Researcher: The surface this nanobody covers is a helical stretch and its neighbouring loops on the Pseudomonas regulatory protein LuxR.

The target sequence is: MLRDKGKPPGTPPPSQETPPPVQLTVKERQVLEWVAIGKSAWEISRIQGCSEATVHFHTSNIRRKFGVTSLKAALVMAIRQGVILVE

The starting nanobody is: EVQLVESGGGVVQPGGSLRLSCAASGFTVSDNAMYWYRQAAGIERELIASITLIGYTFYVDSVKGRFTISRDNSENTMYLQMNSLRAEDTGLYYCAARLWSNGRYQKYWGQGTLVTVSS

Modelled complex:
Amino acid sequence: MLRDKGKPPGTPPPSQETPPPVQLTVKERQVLEWVAIGKSAWEISRIQGCSEATVHFHTSNIRRKFGVTSLKAALVMAIRQGVILVE
Amino acid sequence: EVQLVESGGGVVQPGGSLRLSCAASGFTVSDNAMYWYRQAAGIERELIASITLIGYTFYVDSVKGRFTISRDNSENTMYLQMNSLRAEDTGLYYCAARLWSNGRYQKYWGQGTLVTVSS
């Protein structure tokens, strides 16, 4: 978590910058929307007609694309960036 | 090229029904968040219904229970079924889609279709 980007040493820290928007695949967005409403990997696998391993593949890719280690953090970033909508 | 074309508007009596269509080209309706907005004279355009990729829907209180958003992937079209119409439902109805373009998600709009509810 850094507040200073692209400034020479000795300047006041700038405001925190939002990361660039992340493009997720259709499947990744679908999986993340199910996560947002509280579905487990098993439940998502049943809904999507796939294996739990496939769900974990998507959630792993989501975390990697957002540069975070937790799915909760990825979800927060996705909502902030408008990648998914939870209204 | 992205295009959204609304149709199905018209004049209807209070208590009547209309079904609006939003035909899309340049993207797949079921792969994207889609929206219905309406604009009454002298008022800002307001969101009235939306549907997400997984089919989760939202309605504002004033239309909840009367309007139903749906989509048909085989026709690449979103619908708004409007029942029990009231005078206050009069306005221009727009569909919108949220699409990835130029490195970000952006909202794209149709041209609107007019709904008039009058006795």

How do they meet?

Modeller: The binder's CDR2 lies against the helix around target Glu33, CDR1 touches target Val26, Arg29 and Leu85, and CDR3 reaches target Pro21 to Gln23, Gly82 and Val83. Numbering is sequential along each chain, without an antibody scheme. Every structure and outcome here is a computed prediction, not a laboratory measurement. Each trial is compared with the parent, meaning the best design so far.

Researcher: What do the replacements N32Y and G103V do?

Modeller: They are predicted to be neutral, so the parent stays. Binder Tyr32 rests on target Arg29, which Asn32 only grazes, and binder Tyr105 gains packing and a hydrogen bond there. Position 103 just brushes target Pro21 either way. The added contacts bring no evident advantage.

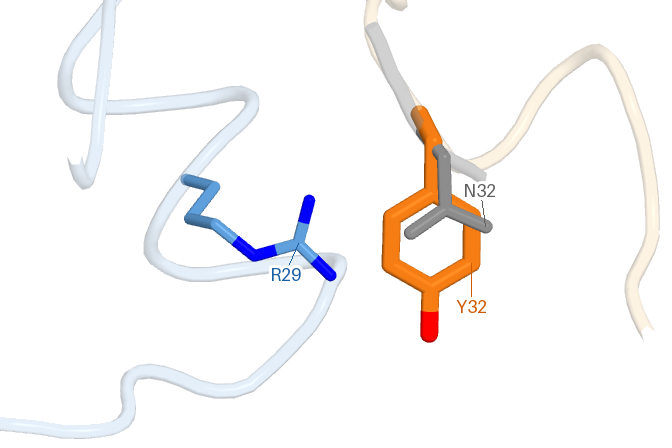
N32Y beside target Arg29, with the old side chain gray, the new one orange and target residues blue. Only one of the repeated predictions is pictured each time, with dashes for its possible hydrogen bonds; a bond that most other predictions lack is treated as absent in the text.

Researcher: What about L53I, R98Y and W100F?

Modeller: The predicted effect is negative. In the parent, Leu53 lies against target Arg29 and Glu33, Arg98 hydrogen-bonds to the backbone of target Gly82, and Trp100 covers target Pro21 to Gln23. The variant cannot be placed reliably, and no single replacement can be blamed.

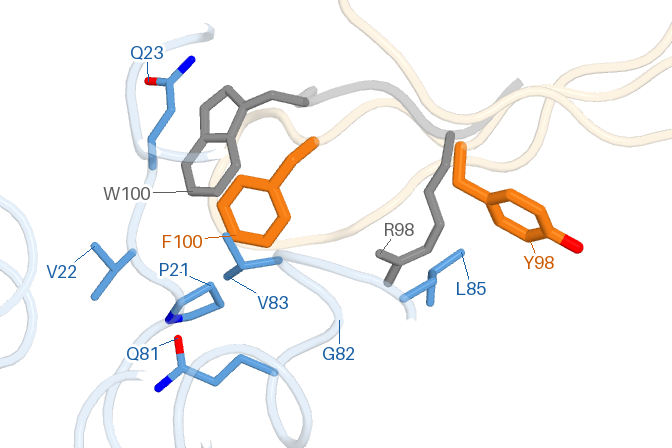
R98Y and W100F overlaid on the parent's pose, near target Pro21 to Gln23 and Gly82.

Researcher: And W100Q alone?

Modeller: It is predicted to be strongly deleterious. Binder Trp100 spreads its rings across target Pro21, Val22 and Gln23, hydrogen-bonding to the last. The new contacts are uncertain, but glutamine, though able to hydrogen-bond, probably lacks the broad face this loop suits.

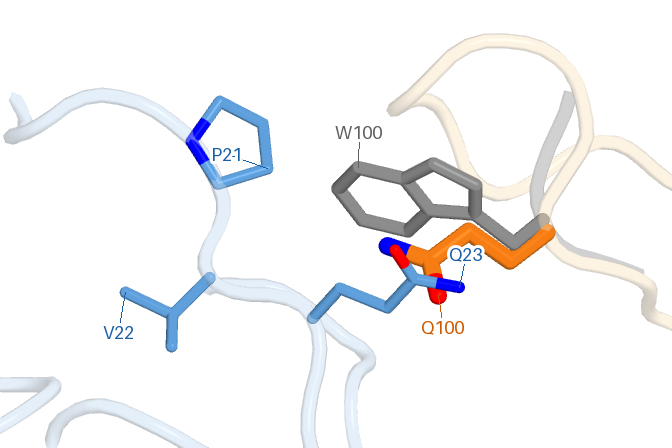
W100Q overlaid on the parent's pose, with target Pro21, Val22 and Gln23.

Researcher: How do L53N, I54L and Y105W fare?

Modeller: They make a far poorer predicted binder, with no dependable placement. The parent's Leu53 and Ile54 together cover target Arg29, Gln30, Glu33 and Trp34, while its Tyr105 meets target Val83. Added polarity, altered branching or a larger ring could each disturb that fit.

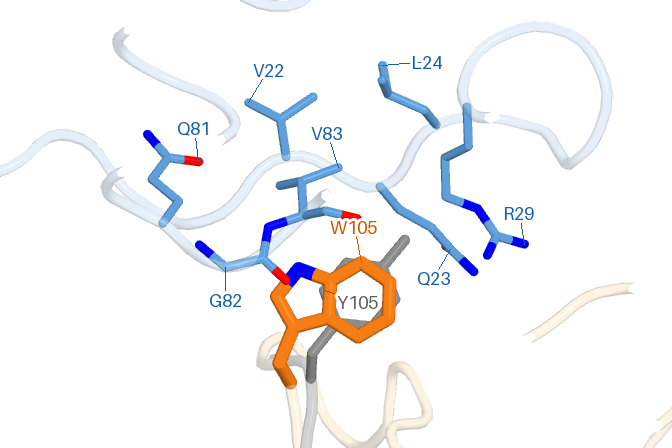
Y105W on the parent's pose, near target Gln23, Arg29 and Val83.

Researcher: What does L53Y do by itself?

Modeller: It is predicted to weaken binding greatly. Binder Leu53 fits against target Arg29 and Glu33, charged residues whose carbon stems can still support nonpolar packing. Tyrosine may be too bulky there, although its own contacts remain unresolved.

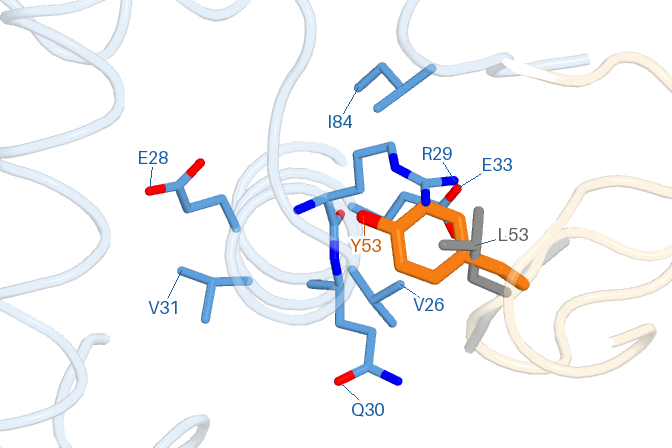
L53Y on the parent's pose, among target Arg29, Gln30 and Glu33.

Researcher: Suppose the replacements are D31W, I54F and R98S.

Modeller: That set is predicted to be very harmful. Binder Asp31 touches target Val26 and makes a backbone hydrogen bond with target Arg29. The trial puts large rings at binder positions 31 and 54 while shortening the side chain that reaches target Gly82. Crowding is plausible, but no trustworthy arrangement emerges to show it.

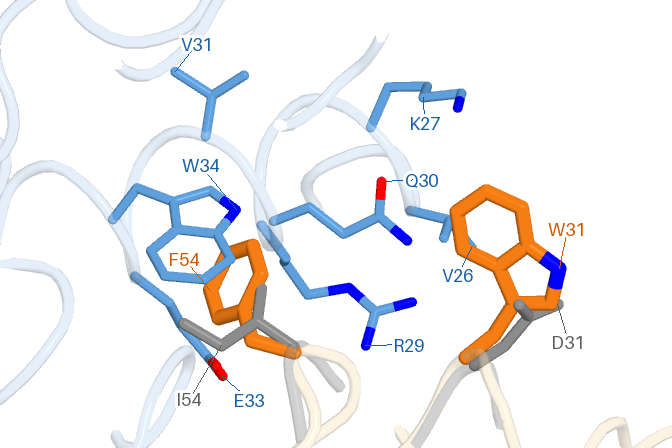
I54F and D31W on the parent's pose, near target Val26, Gln30 and Trp34.

Researcher: What happens with I54N, F58W and Y105L?

Modeller: The predicted effect is strongly negative, and the binder's position becomes uncertain. In the parent, Ile54 contacts the helix, Phe58 meets target Glu87 and Tyr105 meets target Val83. A polar asparagine beside target Trp34 may be costly, though the trial does not isolate it.

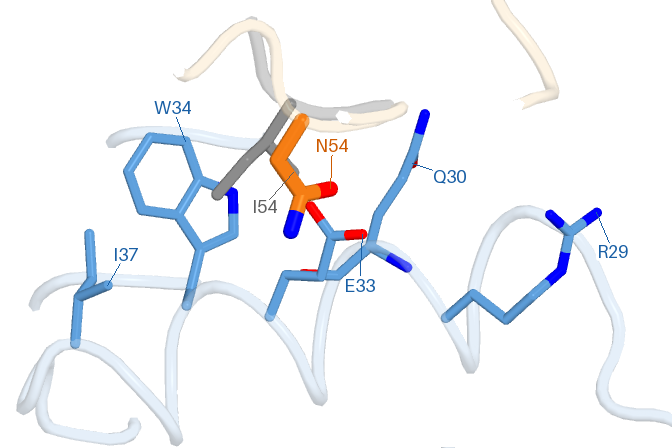
I54N on the parent's pose, facing target Gln30, Glu33 and Trp34.

Researcher: And the single replacement I54M?

Modeller: It is predicted to be highly deleterious. Binder Ile54 nestles among target Gln30, Glu33 and Trp34, whereas the methionine variant finds no convincing fit. Both side chains are hydrophobic, which suggests that isoleucine's compact, branched shape matters.

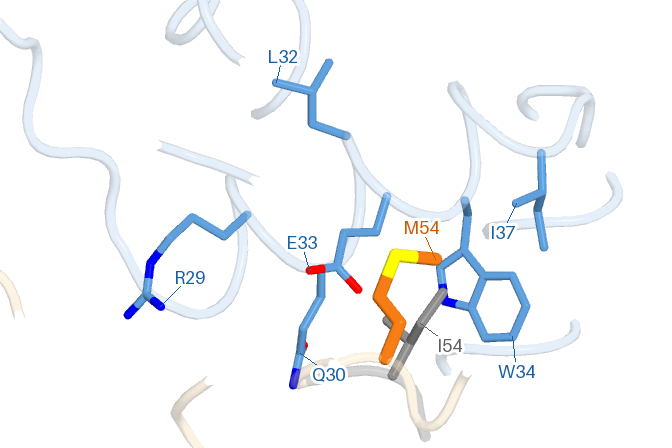
I54M on the parent's pose, beside target Gln30, Glu33 and Trp34.

Researcher: What comes of F58K with R98Q?

Modeller: The pair is predicted to be beneficial and is carried forward. Binder Lys58 keeps the packing against target Glu87 and adds a hydrogen bond to its backbone. Binder Gln98 only skims target Gly82, losing arginine's hydrogen bond. Lysine plausibly suits this acidic end of the target, but either replacement could be responsible.

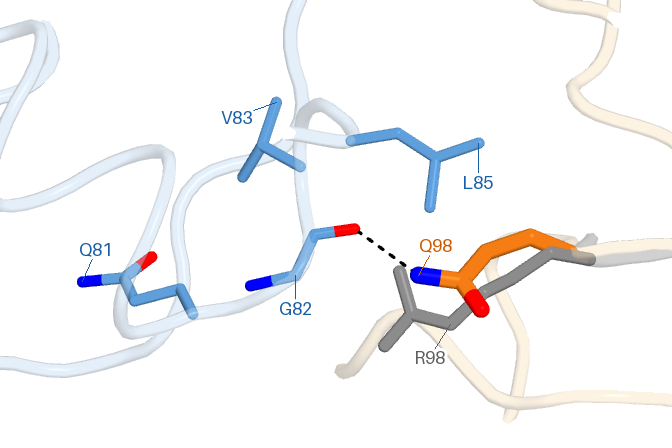
R98Q beside target Gly82, Val83 and Leu85.

Researcher: How does this parent respond to W100V?

Modeller: Binding is predicted to weaken sharply. Binder Trp100 still spans target Pro21 to Gln23 in the parent, and a small valine presumably cannot cover that stretch. The variant's interface is too uncertain to describe.

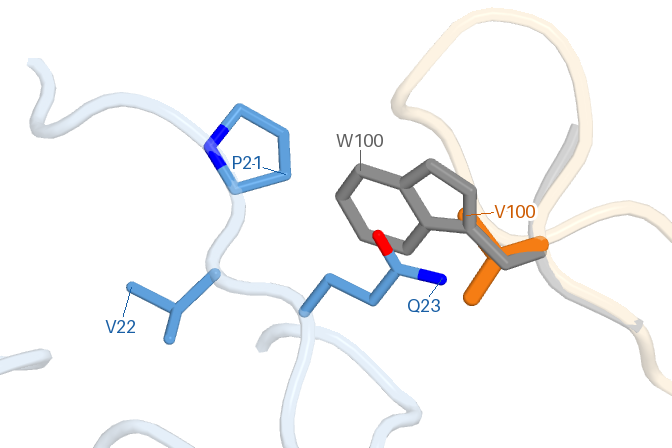
W100V on the parent's pose, with target Pro21, Val22 and Gln23.

Researcher: What about D31P, Y35F and K58R?

Modeller: They give a poorer predicted binder. Binder Pro31 keeps target Val26 but loses the backbone hydrogen bond with target Arg29, and binder Phe35 retains target Leu85. At target Glu87, binder Arg58 trades a backbone hydrogen bond for a salt bridge. Binder Leu53 gains a backbone hydrogen bond with target Gln30, and binder Gln98 meets target Leu85, but apparently these gains do not compensate.

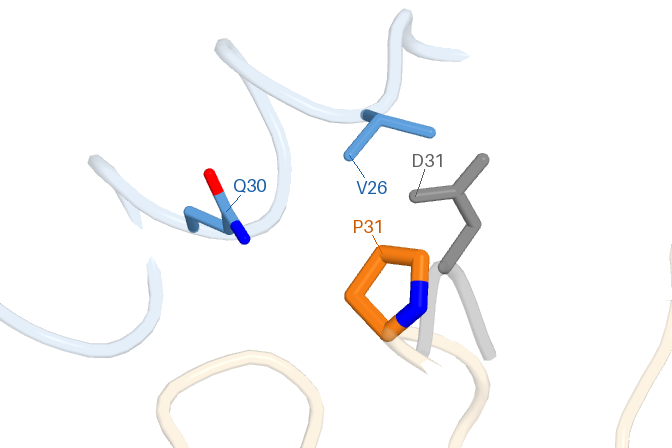
D31P next to target Val26 and Gln30.

Researcher: And T52G, W100Y and S101R?

Modeller: Together they are predicted to be harmless but no improvement, so the parent stays. Binder Gly52 gives up threonine's hydrogen bond to target Glu33, and binder Tyr100 keeps only target Gln23. Position 101 makes no lasting contact either way. Binder Ser50 gains target Leu85, while binder Tyr105 loses target Gly82. The contacts do not explain why so much loss is tolerated.

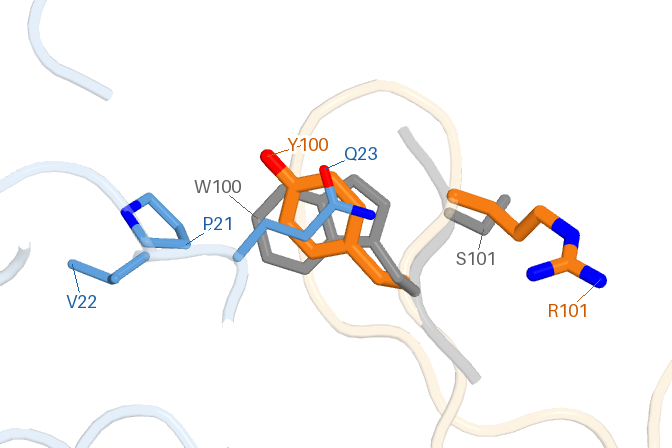
W100Y and S101R near target Pro21, Val22 and Gln23.

Researcher: What follows from A33W, I54M and W100I?

Modeller: They are predicted to be very harmful, leaving no credible bound arrangement. In the parent, Ala33 lightly touches target Leu85. Because I54M is damaging alone in an earlier parent, and binder Trp100 is also removed, this says little about tryptophan at position 33.

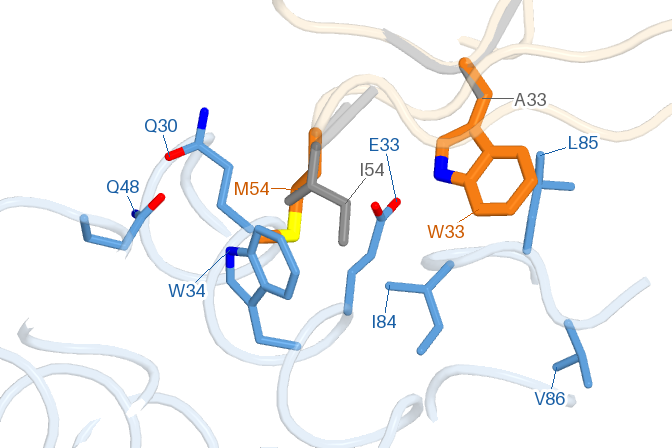
I54M and A33W on the parent's pose, near target Glu33, Trp34 and Leu85.

Researcher: How about A33S, T52I and Q98N?

Modeller: These are predicted to strengthen binding, and the variant becomes the parent. Binder Asn98 hydrogen-bonds to the backbone of target Gly82, which glutamine merely skims. Binder Ile52 lies against target Glu33 without threonine's hydrogen bond, and binder Ile54 now reaches target Ile37. Binder position 33 shifts its faint contact from target Leu85 to target Glu33.

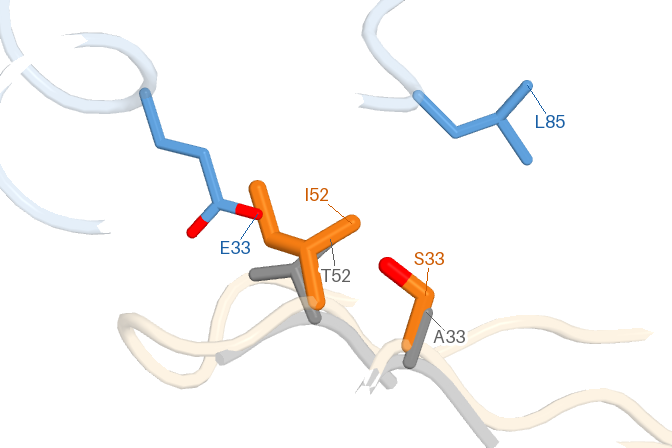
T52I and A33S with target Glu33 and Leu85.

Researcher: What does the reversal I52T show?

Modeller: Its predicted effect is negative, so isoleucine stays. Threonine regains its hydrogen bond to target Glu33, but binder Leu53 and Ile54 lose their backbone hydrogen bonds to that residue, and the contact with target Ile37 disappears. Isoleucine seems to help by seating the neighbouring CDR2 backbone against the glutamate.

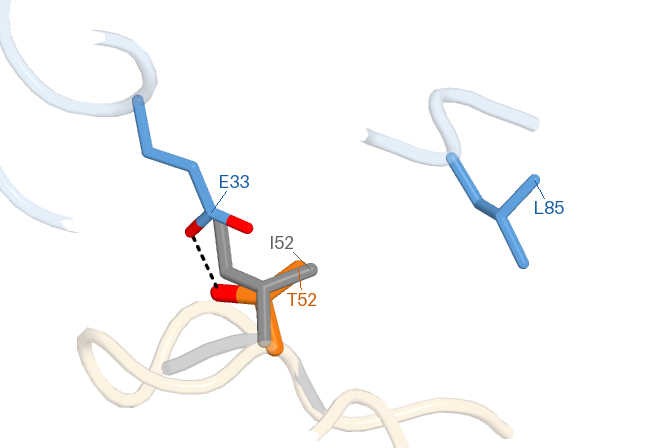
I52T with target Glu33 and Leu85.

Researcher: What is the effect of Y35F, K58Y and R104L?

Modeller: The variant is a much poorer predicted binder, and its contacts cannot be assigned. The parent's Tyr35, Lys58 and Arg104 touch target Leu85, Glu87 and Pro21 respectively. Losing positive charge near the glutamate may contribute, though the other replacements could too.

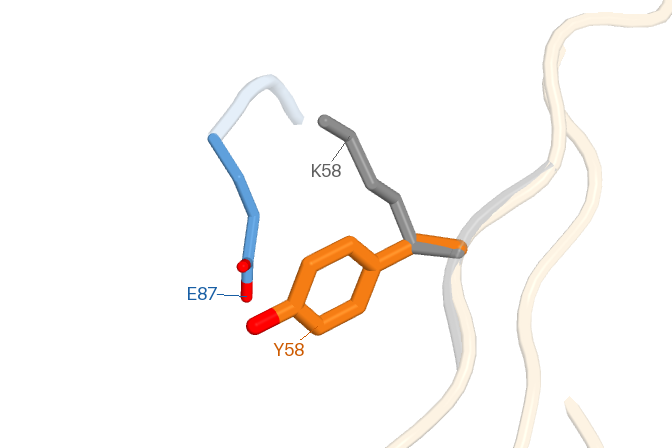
K58Y on the parent's pose, beside target Glu87.

Researcher: And I52S with W100Y?

Modeller: That pair is predicted to be strongly deleterious. Binder Ser52 hydrogen-bonds to target Glu33, but as with threonine, the neighbouring backbone bonds and the contact with target Ile37 vanish. Binder Tyr100 keeps target Gln23 and loses Pro21 and Val22. Since W100Y is tolerated in another combination, its cost may depend on context.

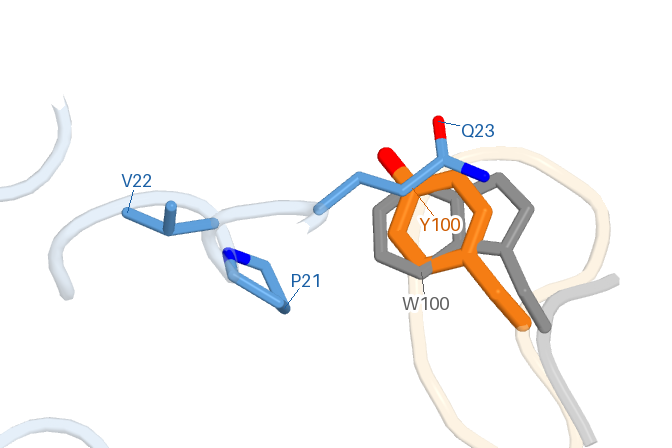
W100Y against target Pro21, Val22 and Gln23.

Researcher: What do N32D and Y105L give?

Modeller: They are predicted to weaken binding greatly. In this parent, Asn32 grazes target Arg29, while Tyr105 lies against target Gln23 and Val83 and hydrogen-bonds to the backbone of target Leu24. Leucine's side chain cannot make that bond, which may matter, but the variant's geometry is unsettled.

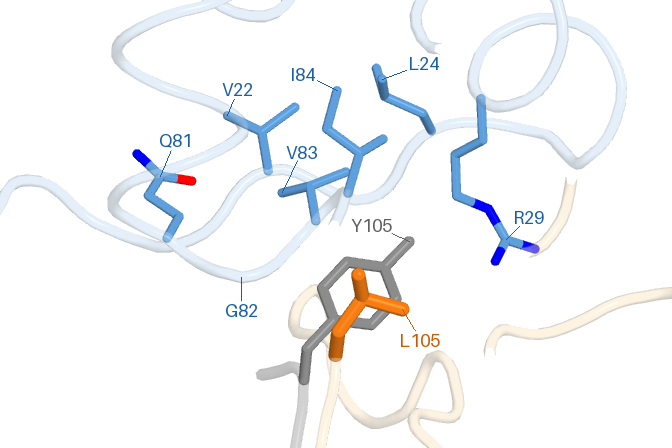
Y105L on the parent's pose, among target Leu24, Arg29 and Val83.

Researcher: What about S33L?

Modeller: It is predicted to be helpful and is kept. Where binder Ser33 hardly reaches target Glu33, leucine settles against target Ile84 and Leu85, probably burying that hydrophobic patch. Binder Tyr105 also gains target Arg29, although binder Asp31 loses its backbone hydrogen bond there and binder Ile54 loses target Ile37.

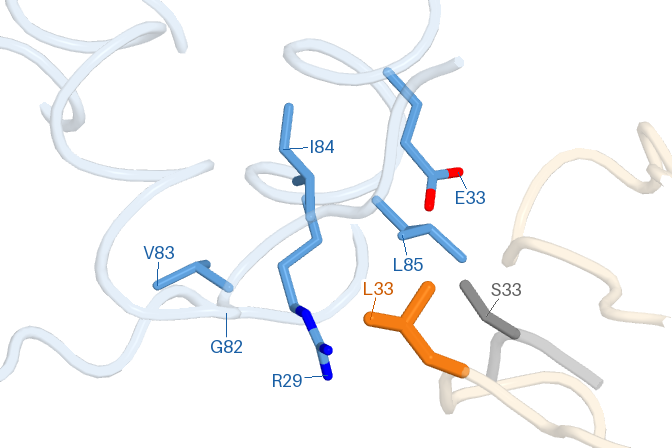
S33L near target Glu33, Ile84 and Leu85.

Researcher: Which design is best overall?

Modeller: The one carrying A33L, T52I, F58K and R98N relative to the start. It is a far better predicted binder than the starting nanobody, with a confidently modelled interface.

Its sequence is: EVQLVESGGGVVQPGGSLRLSCAASGFTVSDNLMYWYRQAAGIERELIASIILIGYTKYVDSVKGRFTISRDNSENTMYLQMNSLRAEDTGLYYCAANLWSNGRYQKYWGQGTLVTVSS

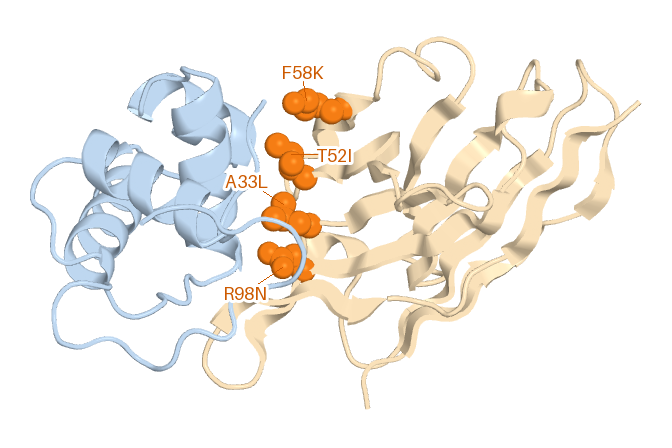
The whole final complex, with the target pale blue, the binder pale orange and side chains that differ from the start as orange spheres.

Researcher: So what does this target want from a binder?

Modeller: On the helix, the predictions favor branched aliphatic side chains: binder Ile52, Leu53 and Ile54 surround target Glu33, with backbone hydrogen bonds supplying the polar contact. They also favor leucine at binder position 33 against target Ile84 and Leu85, with binder Tyr35 alongside.

In CDR3 they favor keeping broad aromatics, Trp100 across target Pro21 to Gln23 and Tyr105 by target Val83. Binder Lys58 and Asn98 offer hydrogen bonds to the backbone of target Glu87 and Gly82 respectively. The evidence for positions 35, 58, 98 and 105 comes only from combined replacements.

The predictions disfavor threonine at binder position 52, tyrosine at 53, methionine at 54, and glutamine or valine at 100. On this surface, they tend to reward a well-fitting shape more than extra bulk or an added side-chain hydrogen bond.